Researcher: The target is signal peptidase I from a Dehalococcoidia bacterium.

Target sequence: MFAQKVIQLSTRLHHWIQGKRFRTISVKGNSMAPSFSNGTRISIDRNRYKMDRPILGDVVVFTHPGVKQTTFLKRIVGLPGDLIELKRERIFVNNQPVTANAKGPIGHSHLLDLMWTLERDEYFVLGDNTSDSLDSRRLGPIKLSWILGKVW

Starting nanobody, numbered sequentially: QVQLVESGGGLVQAGDSLRLSCAASGLTISDYIMGWFRQAPGREREFVASIRSPGDPYYGTDSVKGRFAISRDNAKNTMYLQMNSLKPEDTAVYYCAARDARKVGSPYLYWGQGTQVTVSS

Folding the sequences together gives this model.
């Protein structure tokens, strides 16, 4: 509903590149707390990754083919070529422990001692609220083609 | 009963070449991203190279680029690592590993026992 109204206004009133580029959504859930609280309105840059690639710290919106009808908001913590390890509740990127922007501990691990090397189109994402986030620790790396945009 | 068995390790001199093999049974490597990792004593495990398909290798650090070449022979169900211009810092146990290329988000689930490579000066 909201997305349709925004698209409709962009096409009918004017053809501003800015109007087609940015979309406002409301954050649902607490996985990015305290950085983005439930109900916070955020602006999504839909064109950021048409010519550029995600970098560390980007907050992205994506869909996952294994989790239908769900749109995710998470932070990029791993880039192509990185070695990712899940050891005893902690994530290591290139052998360094990862601290998301949220200061909480990494949530309980379902699987111990998992390892990935990120392929050219793969990224690793975490929620800032590590104790309450469904992210790459459970879903695995995400693909560039699943990313809808970057939080502005 | 998936098995990955490395072979081809040994003691060599700096500047020598060595070819490692990883023979797979219980899986068909063409369905997998195949990878080489190494671990020196007292150091963390390091990614060396992976190969998604015969023409699609990917290399970890700049220190191995140009000296190491990963390849695969799907008909023999075997992956290789050609290591040229070996240096003492290449001394490590080398492991092959397999990651399901068809399953979204899959980690490296299958690992070999490793083969020792020792490069003396």
């Amino acid at each position: 509903m909201f997305a349709q109204k925004v698209i409709q206004l962009s096409t009918r009133l004017h053809h501003w590149i800015q109007g087609k580029r940015f979309r406002t959504i409301s954050v649902k859930g607490n996985s990015m707390a305290p950085s983005f609280s439930n109900g916070t309105r955020i602006s999504i840059d839909r064109n950021r990754y048409k010519m550029d690639r995600p970098i560390l710290g980007d907050v992205v919106v994506f869909t996952h083919p294994g989790v239908k009808q769900t749109t995710f908001l998470k932070r990029i913590v791993g880039l192509p070529g990185d070695l990712i390890e899940l050891k005893r509740e902690r994530i290591f990127v290139n052998n360094q422990p990862v601290t998301a922007n949220a200061k909480g501990p990494i949530g309980h691990s379902h699987l111990l001692d998992l390892m990935w090397t990120l392929e050219r189109d793969e990224y690793f994402v975490l929620g800032d609220n590590t104790s309450d986030s469904l992210d790459s620790r459970r879903l695995g790396p995400i693909k560039l083609s699943w990313i809808l945009g970057k939080v502005w | 009963q998936v098995q990955l068995v490395e072979s081809g390790g040994g003691l060599v001199q700096a500047g020598d070449s060595l070819r490692l093999s990883c023979a797979a049974s219980g899986l068909t490597i063409s369905d997998y991203i195949m990878g080489w990792f190494r671990q020196a004593p007292g150091r963390e495990r390091e990614f060396v190279a992976s190969i998604r398909s015969p023409g699609d290798p990917y290399y970890g650090t700049d220190s191995v680029k140009g000296r190491f070449a990963i390849s695969r022979d799907n008909a023999k169900n075997t992956m290789y690592l050609q290591m040229n211009s070996l240096k003492p810092e290449d001394t490590a146990v080398y492991y092959c590993a397999a990651r399901d290329a068809r399953k979204v988000g899959s980690p490296y689930l299958y690992w070999g026992q490793g083969t020792q490579v020792t490069v003396s000066s």

Modeller: All structures and outcomes here are computed, not measured.

Researcher: How does Y58L compare with the starting design? The binder's Tyr58, in CDR2, rests against the target's Pro80, Gly81 and Arg120 and hydrogen-bonds to Gly81's backbone.

Modeller: It probably outperforms it by a wide margin and becomes the best design so far. Leucine touches only Gly81. A smaller hydrophobic side chain may fit more easily, though the lost contacts don't explain the gain.

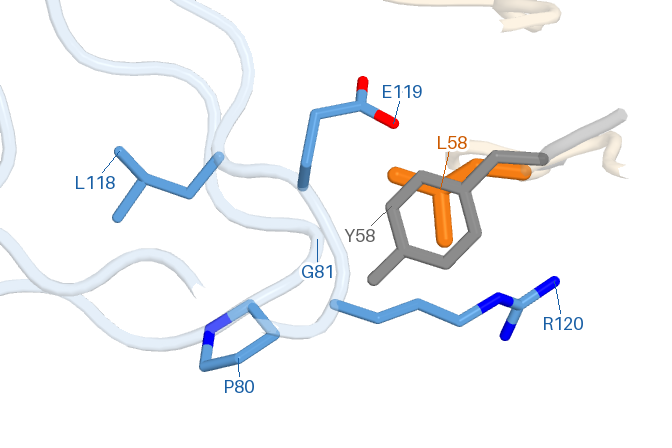
Y58L near target Pro80, Gly81 and Arg120, with the old side chain gray, the new orange and target residues blue. These views use one predicted model apiece and draw its polar contacts as dashes; the text follows the consensus of the predictions, so the two can differ.

Researcher: What do I33S, G55S and S106D do to complex formation? The binder's Ile33, in CDR1, lies against target Glu119, Gly55 has no stable contact, and Ser106, in CDR3, grazes target Trp116.

Modeller: It is predicted to be favoured, and all three carry forward. Ser33 hydrogen-bonds to Glu119, while positions 55 and 106 gain nothing. The binder's Arg52 gains a salt bridge to Glu119, though Ser50 and Arg99 each lose a hydrogen bond. Polar partners may suit Glu119, but no substitution is isolated.

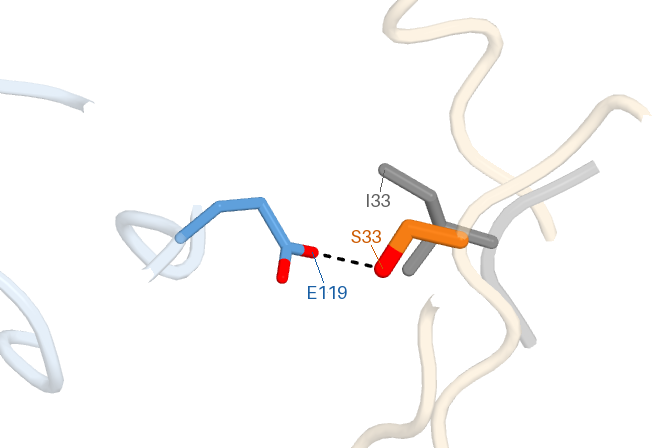
I33S beside target Glu119.

Researcher: Does R99Y help or hurt? Arg99, in CDR3, forms a salt bridge with the target's Glu122.

Modeller: It hurts predicted binding badly. No reliable pose emerges, plausibly because tyrosine cannot supply the positive charge.

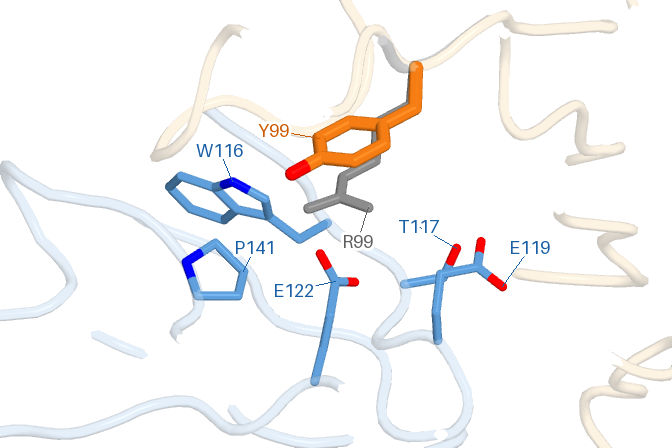
R99Y overlaid on the earlier pose, near target Trp116, Thr117 and Glu122.

Researcher: How would P57Y change the interaction? The backbone of Pro57, in CDR2, hydrogen-bonds to the target's Arg120.

Modeller: It is expected to weaken it. Tyr57 finds no lasting contact, and proline's rigidity may have been shaping the loop.

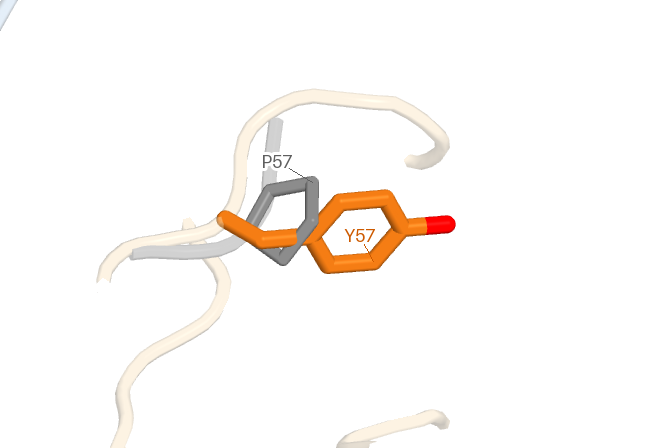
P57Y, with the old binder overlaid on the new pose.

Researcher: Should I prioritize P57D, replacing that same proline by target Arg120?

Modeller: No, predicted binding falls. Asp57 forms a salt bridge with Arg120, but the binder's Arg52 shifts toward target Thr117 and Leu118, losing its bridges to Glu119 and Asp121. Again, removing proline may disturb the loop.

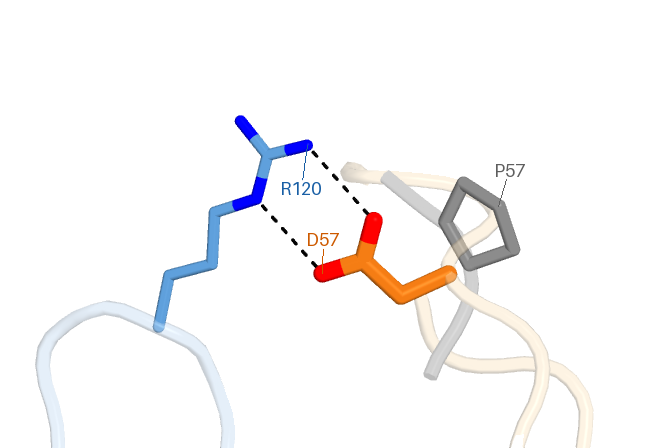
P57D beside target Arg120.

Researcher: How do R52S, D100N and A101Y compare with the best design so far? Arg52 bridges the target's Glu119 and Asp121 but sits near its positive Lys143. In CDR3, Asp100 has no stable contact and Ala101 brushes Lys143.

Modeller: They probably outperform it, and all three carry forward. Ser52 hydrogen-bonds to Glu119, and Tyr101 lies against Glu119 while its backbone bonds to Lys143. Asn100 stays unengaged. The binder's Ser55 now bonds to Glu119 and Arg120's backbone, and Pro54 takes over from Pro57 in bonding to Arg120. This network and relieved repulsion may both contribute, but the credit cannot be divided.

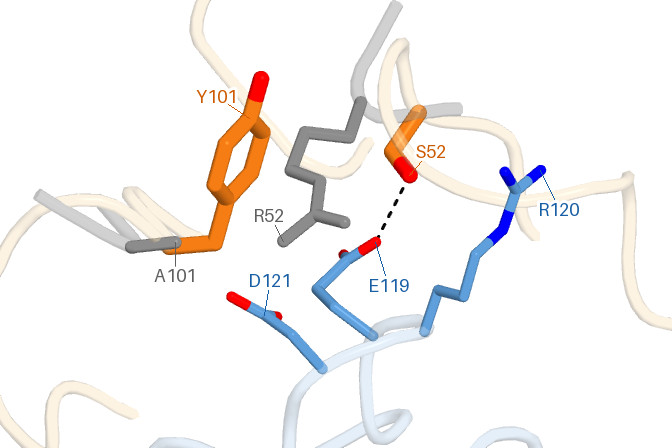
R52S and A101Y near target Glu119, Arg120 and Asp121.

Researcher: What do S33G, S55A and D106N do to complex formation? Both serines hydrogen-bond to target Glu119, and Ser55 also to Arg120. Asp106 now bonds to target His108 and, through its backbone, Trp116.

Modeller: It is predicted to be strongly disfavoured. All those bonds disappear, leaving only glancing contacts. Removing two hydroxyls and a charge together is the likely cause.

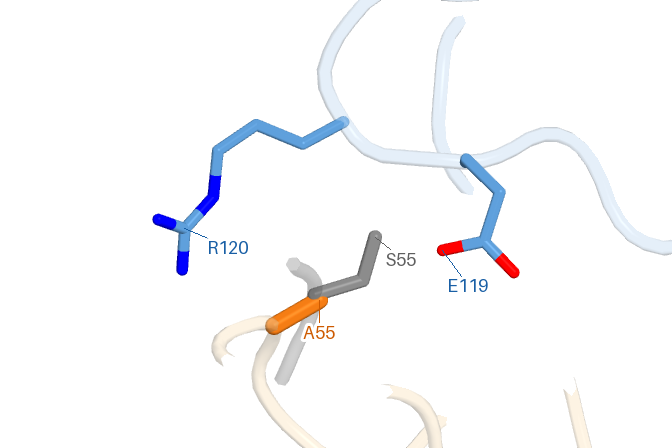
S55A beside target Glu119 and Arg120.

Researcher: Do S55Q, R99I and D106S help or hurt? Ser55 and Asp106 make the bonds just described, while Arg99 engages the target's Trp116, Thr117 and Glu122.

Modeller: They hurt predicted binding greatly, leaving no trustworthy pose. Losing Arg99 might suffice, given R99Y, though the others could contribute.

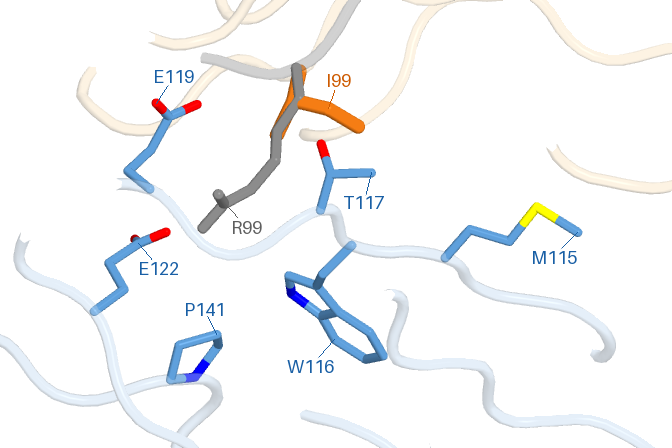
R99I overlaid on the earlier pose, near target Trp116, Thr117 and Glu122.

Researcher: How would L58Y, Y101A and G105Y change the interaction? Leu58 touches the target's Gly81 and Thr117, Tyr101 its Glu119 and Lys143, and Gly105's backbone bonds to its Trp116.

Modeller: They are expected to weaken it sharply, and the binder has no dependable placement. Two substitutions undo parts of earlier gains, and a ring may not fit where glycine sat.

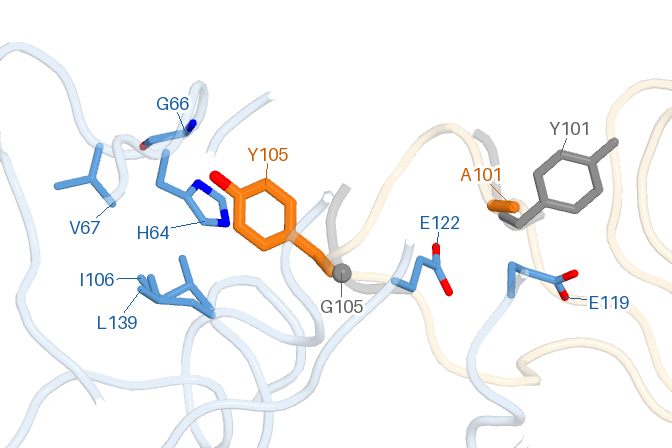
G105Y and Y101A, with target residues including His64, Glu119 and Leu139.

Researcher: Should I prioritize S52D, D56S and Y101L? Ser52 and Tyr101 both contact target Glu119, and Asp56 forms a salt bridge with target Arg120.

Modeller: No, predicted binding falls steeply. Asp52 puts negative charge beside Glu119, Ser56 and Leu101 lose contact, and the pose shifts, breaking the bonds from the binder's Pro54 and Ser55. Repulsion and the missing bridge are both plausible causes.

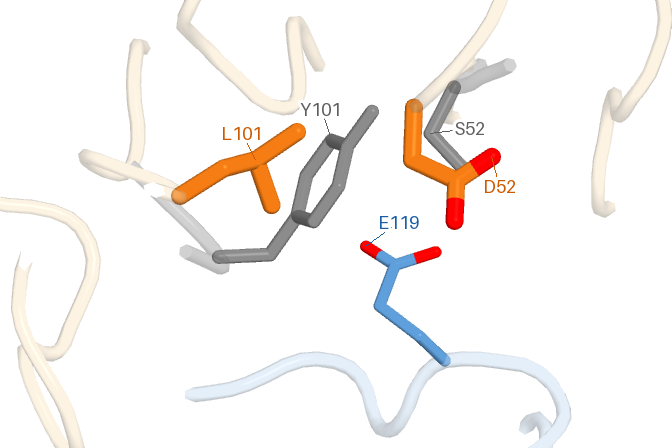
Y101L and S52D around target Glu119.

Researcher: How do P54E, R99F and Y101N compare with the best design so far? Pro54's backbone bonds to target Arg120, Arg99 pairs with target Glu122, and Tyr101 covers target Glu119.

Modeller: They probably underperform it by far, with no convincing pose. This fits a need for arginine at 99, although three contacting residues change together.

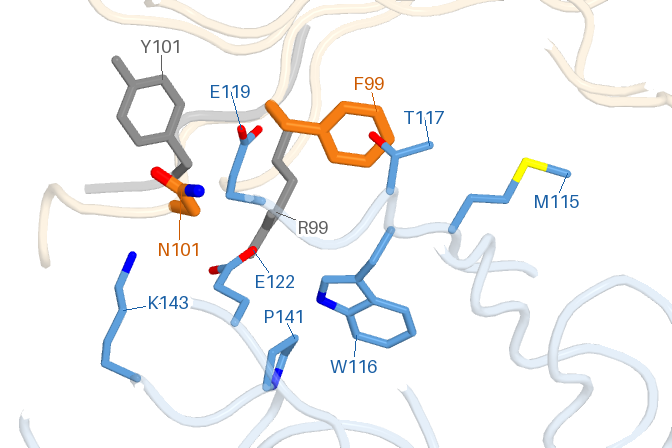
R99F and Y101N overlaid on the earlier pose, near target Glu119, Glu122 and Lys143.

Researcher: What do S33L, S55T and L109A do to complex formation? The serines bond to the target's Glu119, and Leu109, in CDR3, leans on its His108.

Modeller: It is predicted to be heavily disfavoured, and no clear pose forms. Leucine cannot replace a hydroxyl, threonine's methyl may crowd the loop, and alanine offers less packing. Any could be responsible.

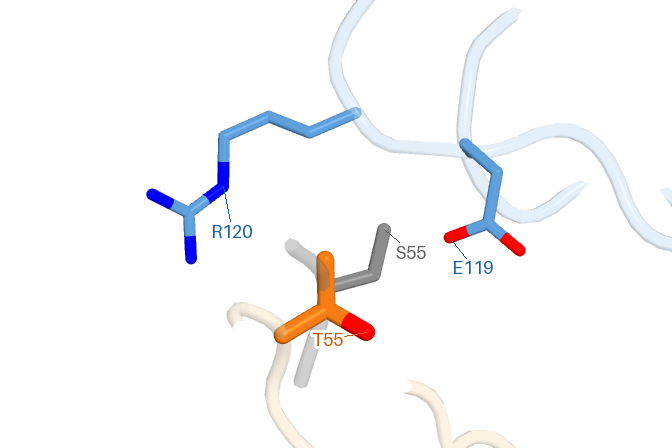
S55T overlaid on the earlier pose, beside target Glu119 and Arg120.

Researcher: Does P107F help or hurt? Pro107, in CDR3, nestles against the target's His108, Leu114 and Trp116.

Modeller: It hurts predicted binding severely, leaving the placement uncertain. Phenylalanine is probably too bulky here, and lacks proline's hold on the backbone.

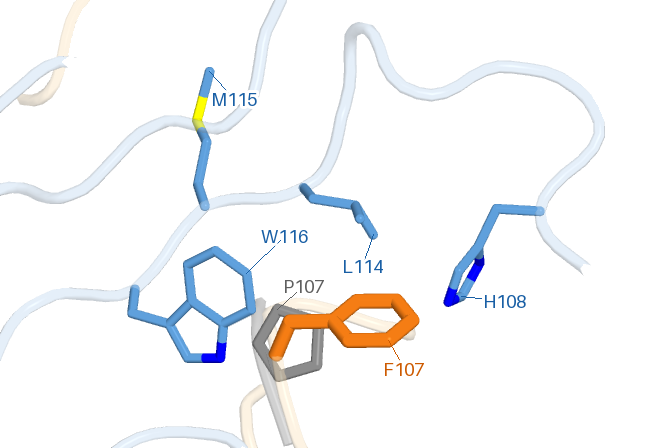
P107F among target His108, Leu114 and Trp116.

Researcher: How would P54D change the interaction? Pro54 makes that backbone bond to target Arg120.

Modeller: It is expected to weaken it. Asp54 forms a salt bridge with Arg120 but also approaches the negative Glu119. The binder's Ser53 gains bonds to Glu119 while Ser52 and Ser55 lose theirs, so the new bridge seems not to repay the disruption.

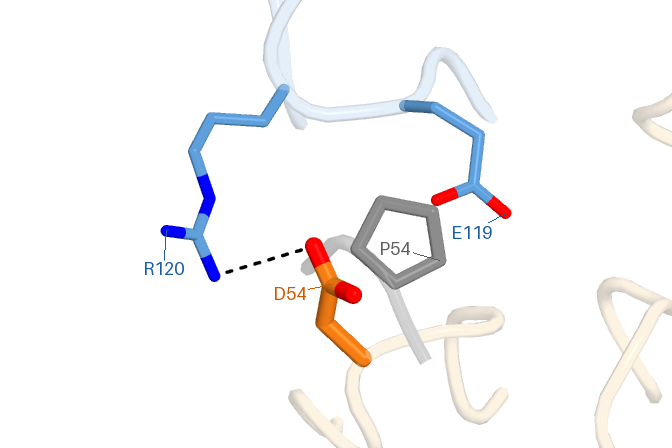
P54D beside target Glu119 and Arg120.

Researcher: Should I prioritize D106Y? Asp106 hydrogen-bonds to the target's His108 and Trp116.

Modeller: No, predicted binding drops. Tyr106 only skims Trp116, and the binder's Val104 loses contact with target Trp146. Aspartate's bonds probably help seat this stretch of CDR3.

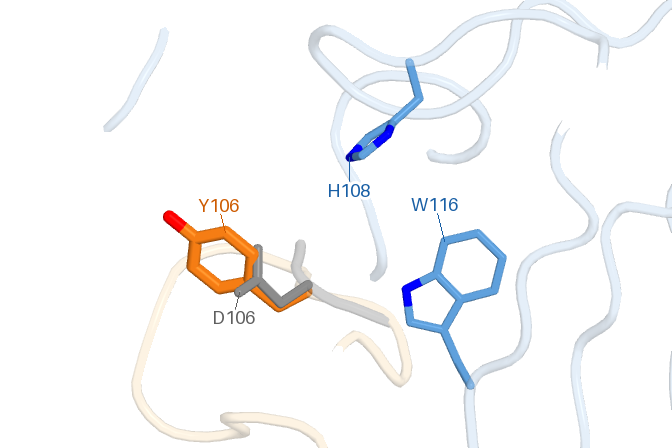
D106Y near target His108 and Trp116.

Researcher: How do D56S, P107L and L109I compare with the best design so far? Asp56 pairs with target Arg120, Pro107 sits against target His108, Leu114 and Trp116, and Leu109 also touches His108.

Modeller: They probably underperform it greatly, giving no credible pose. Losing Pro107 is a suspect, given P107F, but so is losing the salt bridge.

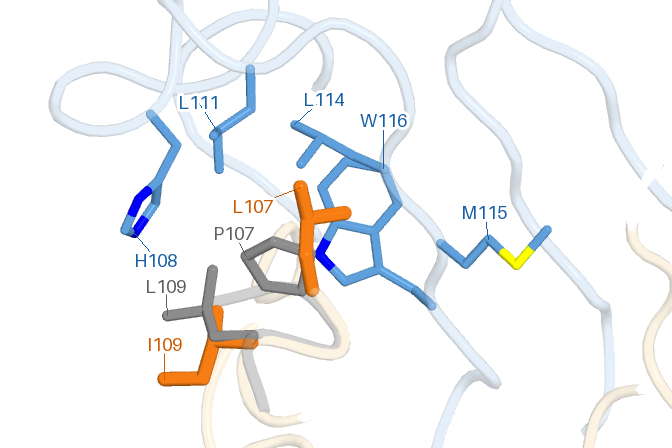
P107L and L109I overlaid on the earlier pose, near target His108, Leu114 and Trp116.

Researcher: What do S50D, L58R and V104F do to complex formation? Ser50 grazes the target's Thr117, Leu58 touches its Gly81 and Thr117, and Val104 its Pro65 and Trp146.

Modeller: It is predicted to be strongly disfavoured. The pose shifts, with Arg58 meeting target His108, Phe104 meeting Asp113, Leu114 and Met115, and Asp50 unengaged. The added charge and bulk may not fit the original arrangement.

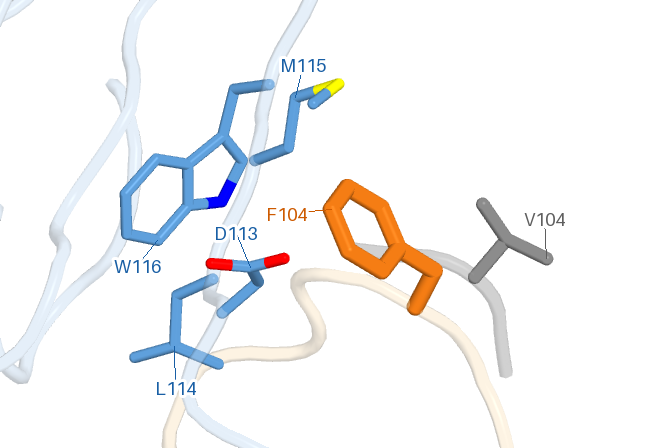
V104F near target Asp113, Leu114 and Met115, with the old binder overlaid on the new pose.

Researcher: Which design is best overall?

Modeller: The one from the sixth step, carrying I33S, R52S, G55S, Y58L, D100N, A101Y and S106D. Its modelled interface is confident, and it is predicted to bind far better than the start.

Final sequence: QVQLVESGGGLVQAGDSLRLSCAASGLTISDYSMGWFRQAPGREREFVASISSPSDPLYGTDSVKGRFAISRDNAKNTMYLQMNSLKPEDTAVYYCAARNYRKVGDPYLYWGQGTQVTVSS

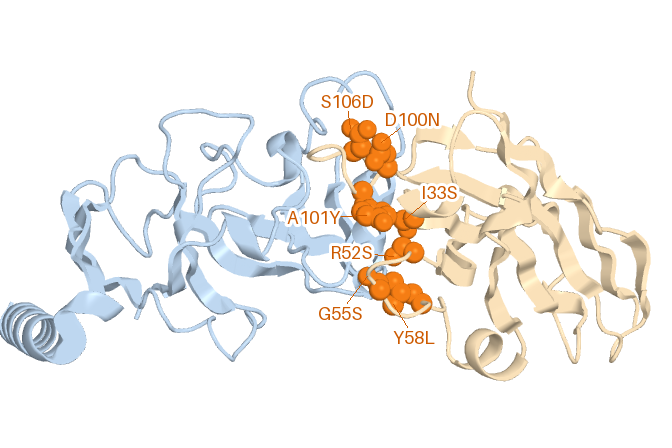
The final complex, with the target pale blue, the binder pale orange and changed side chains as orange spheres.

Researcher: What does this target want from a binder?

Modeller: Around the target's Glu119, the predictions favour small hydroxyl side chains at binder positions 33, 52 and 55, with Tyr101 alongside. They also favour Arg99 opposite target Glu122, Asp56 opposite Arg120, and Asp106 by His108.

The target's strand from Leu114 to Thr117 is held by the binder's compact Gly105 and Pro107 and by Tyr108, which pairs backbones with Met115. Framework residues Phe37, Arg45, Phe47 and Trp111 add packing, and Glu44 bridges target Lys87 and Arg88, though these five and Tyr108 go unvaried. At 58, leucine is favoured over tyrosine.

The predictions argue against replacing Arg99 or the prolines at 54, 57 and 107, placing acids near Glu119, or adding aromatic bulk from 104 to 107. Evidence is clearest from the single substitutions at 54, 57, 58, 99, 106 and 107; the other preferences rest on combined changes.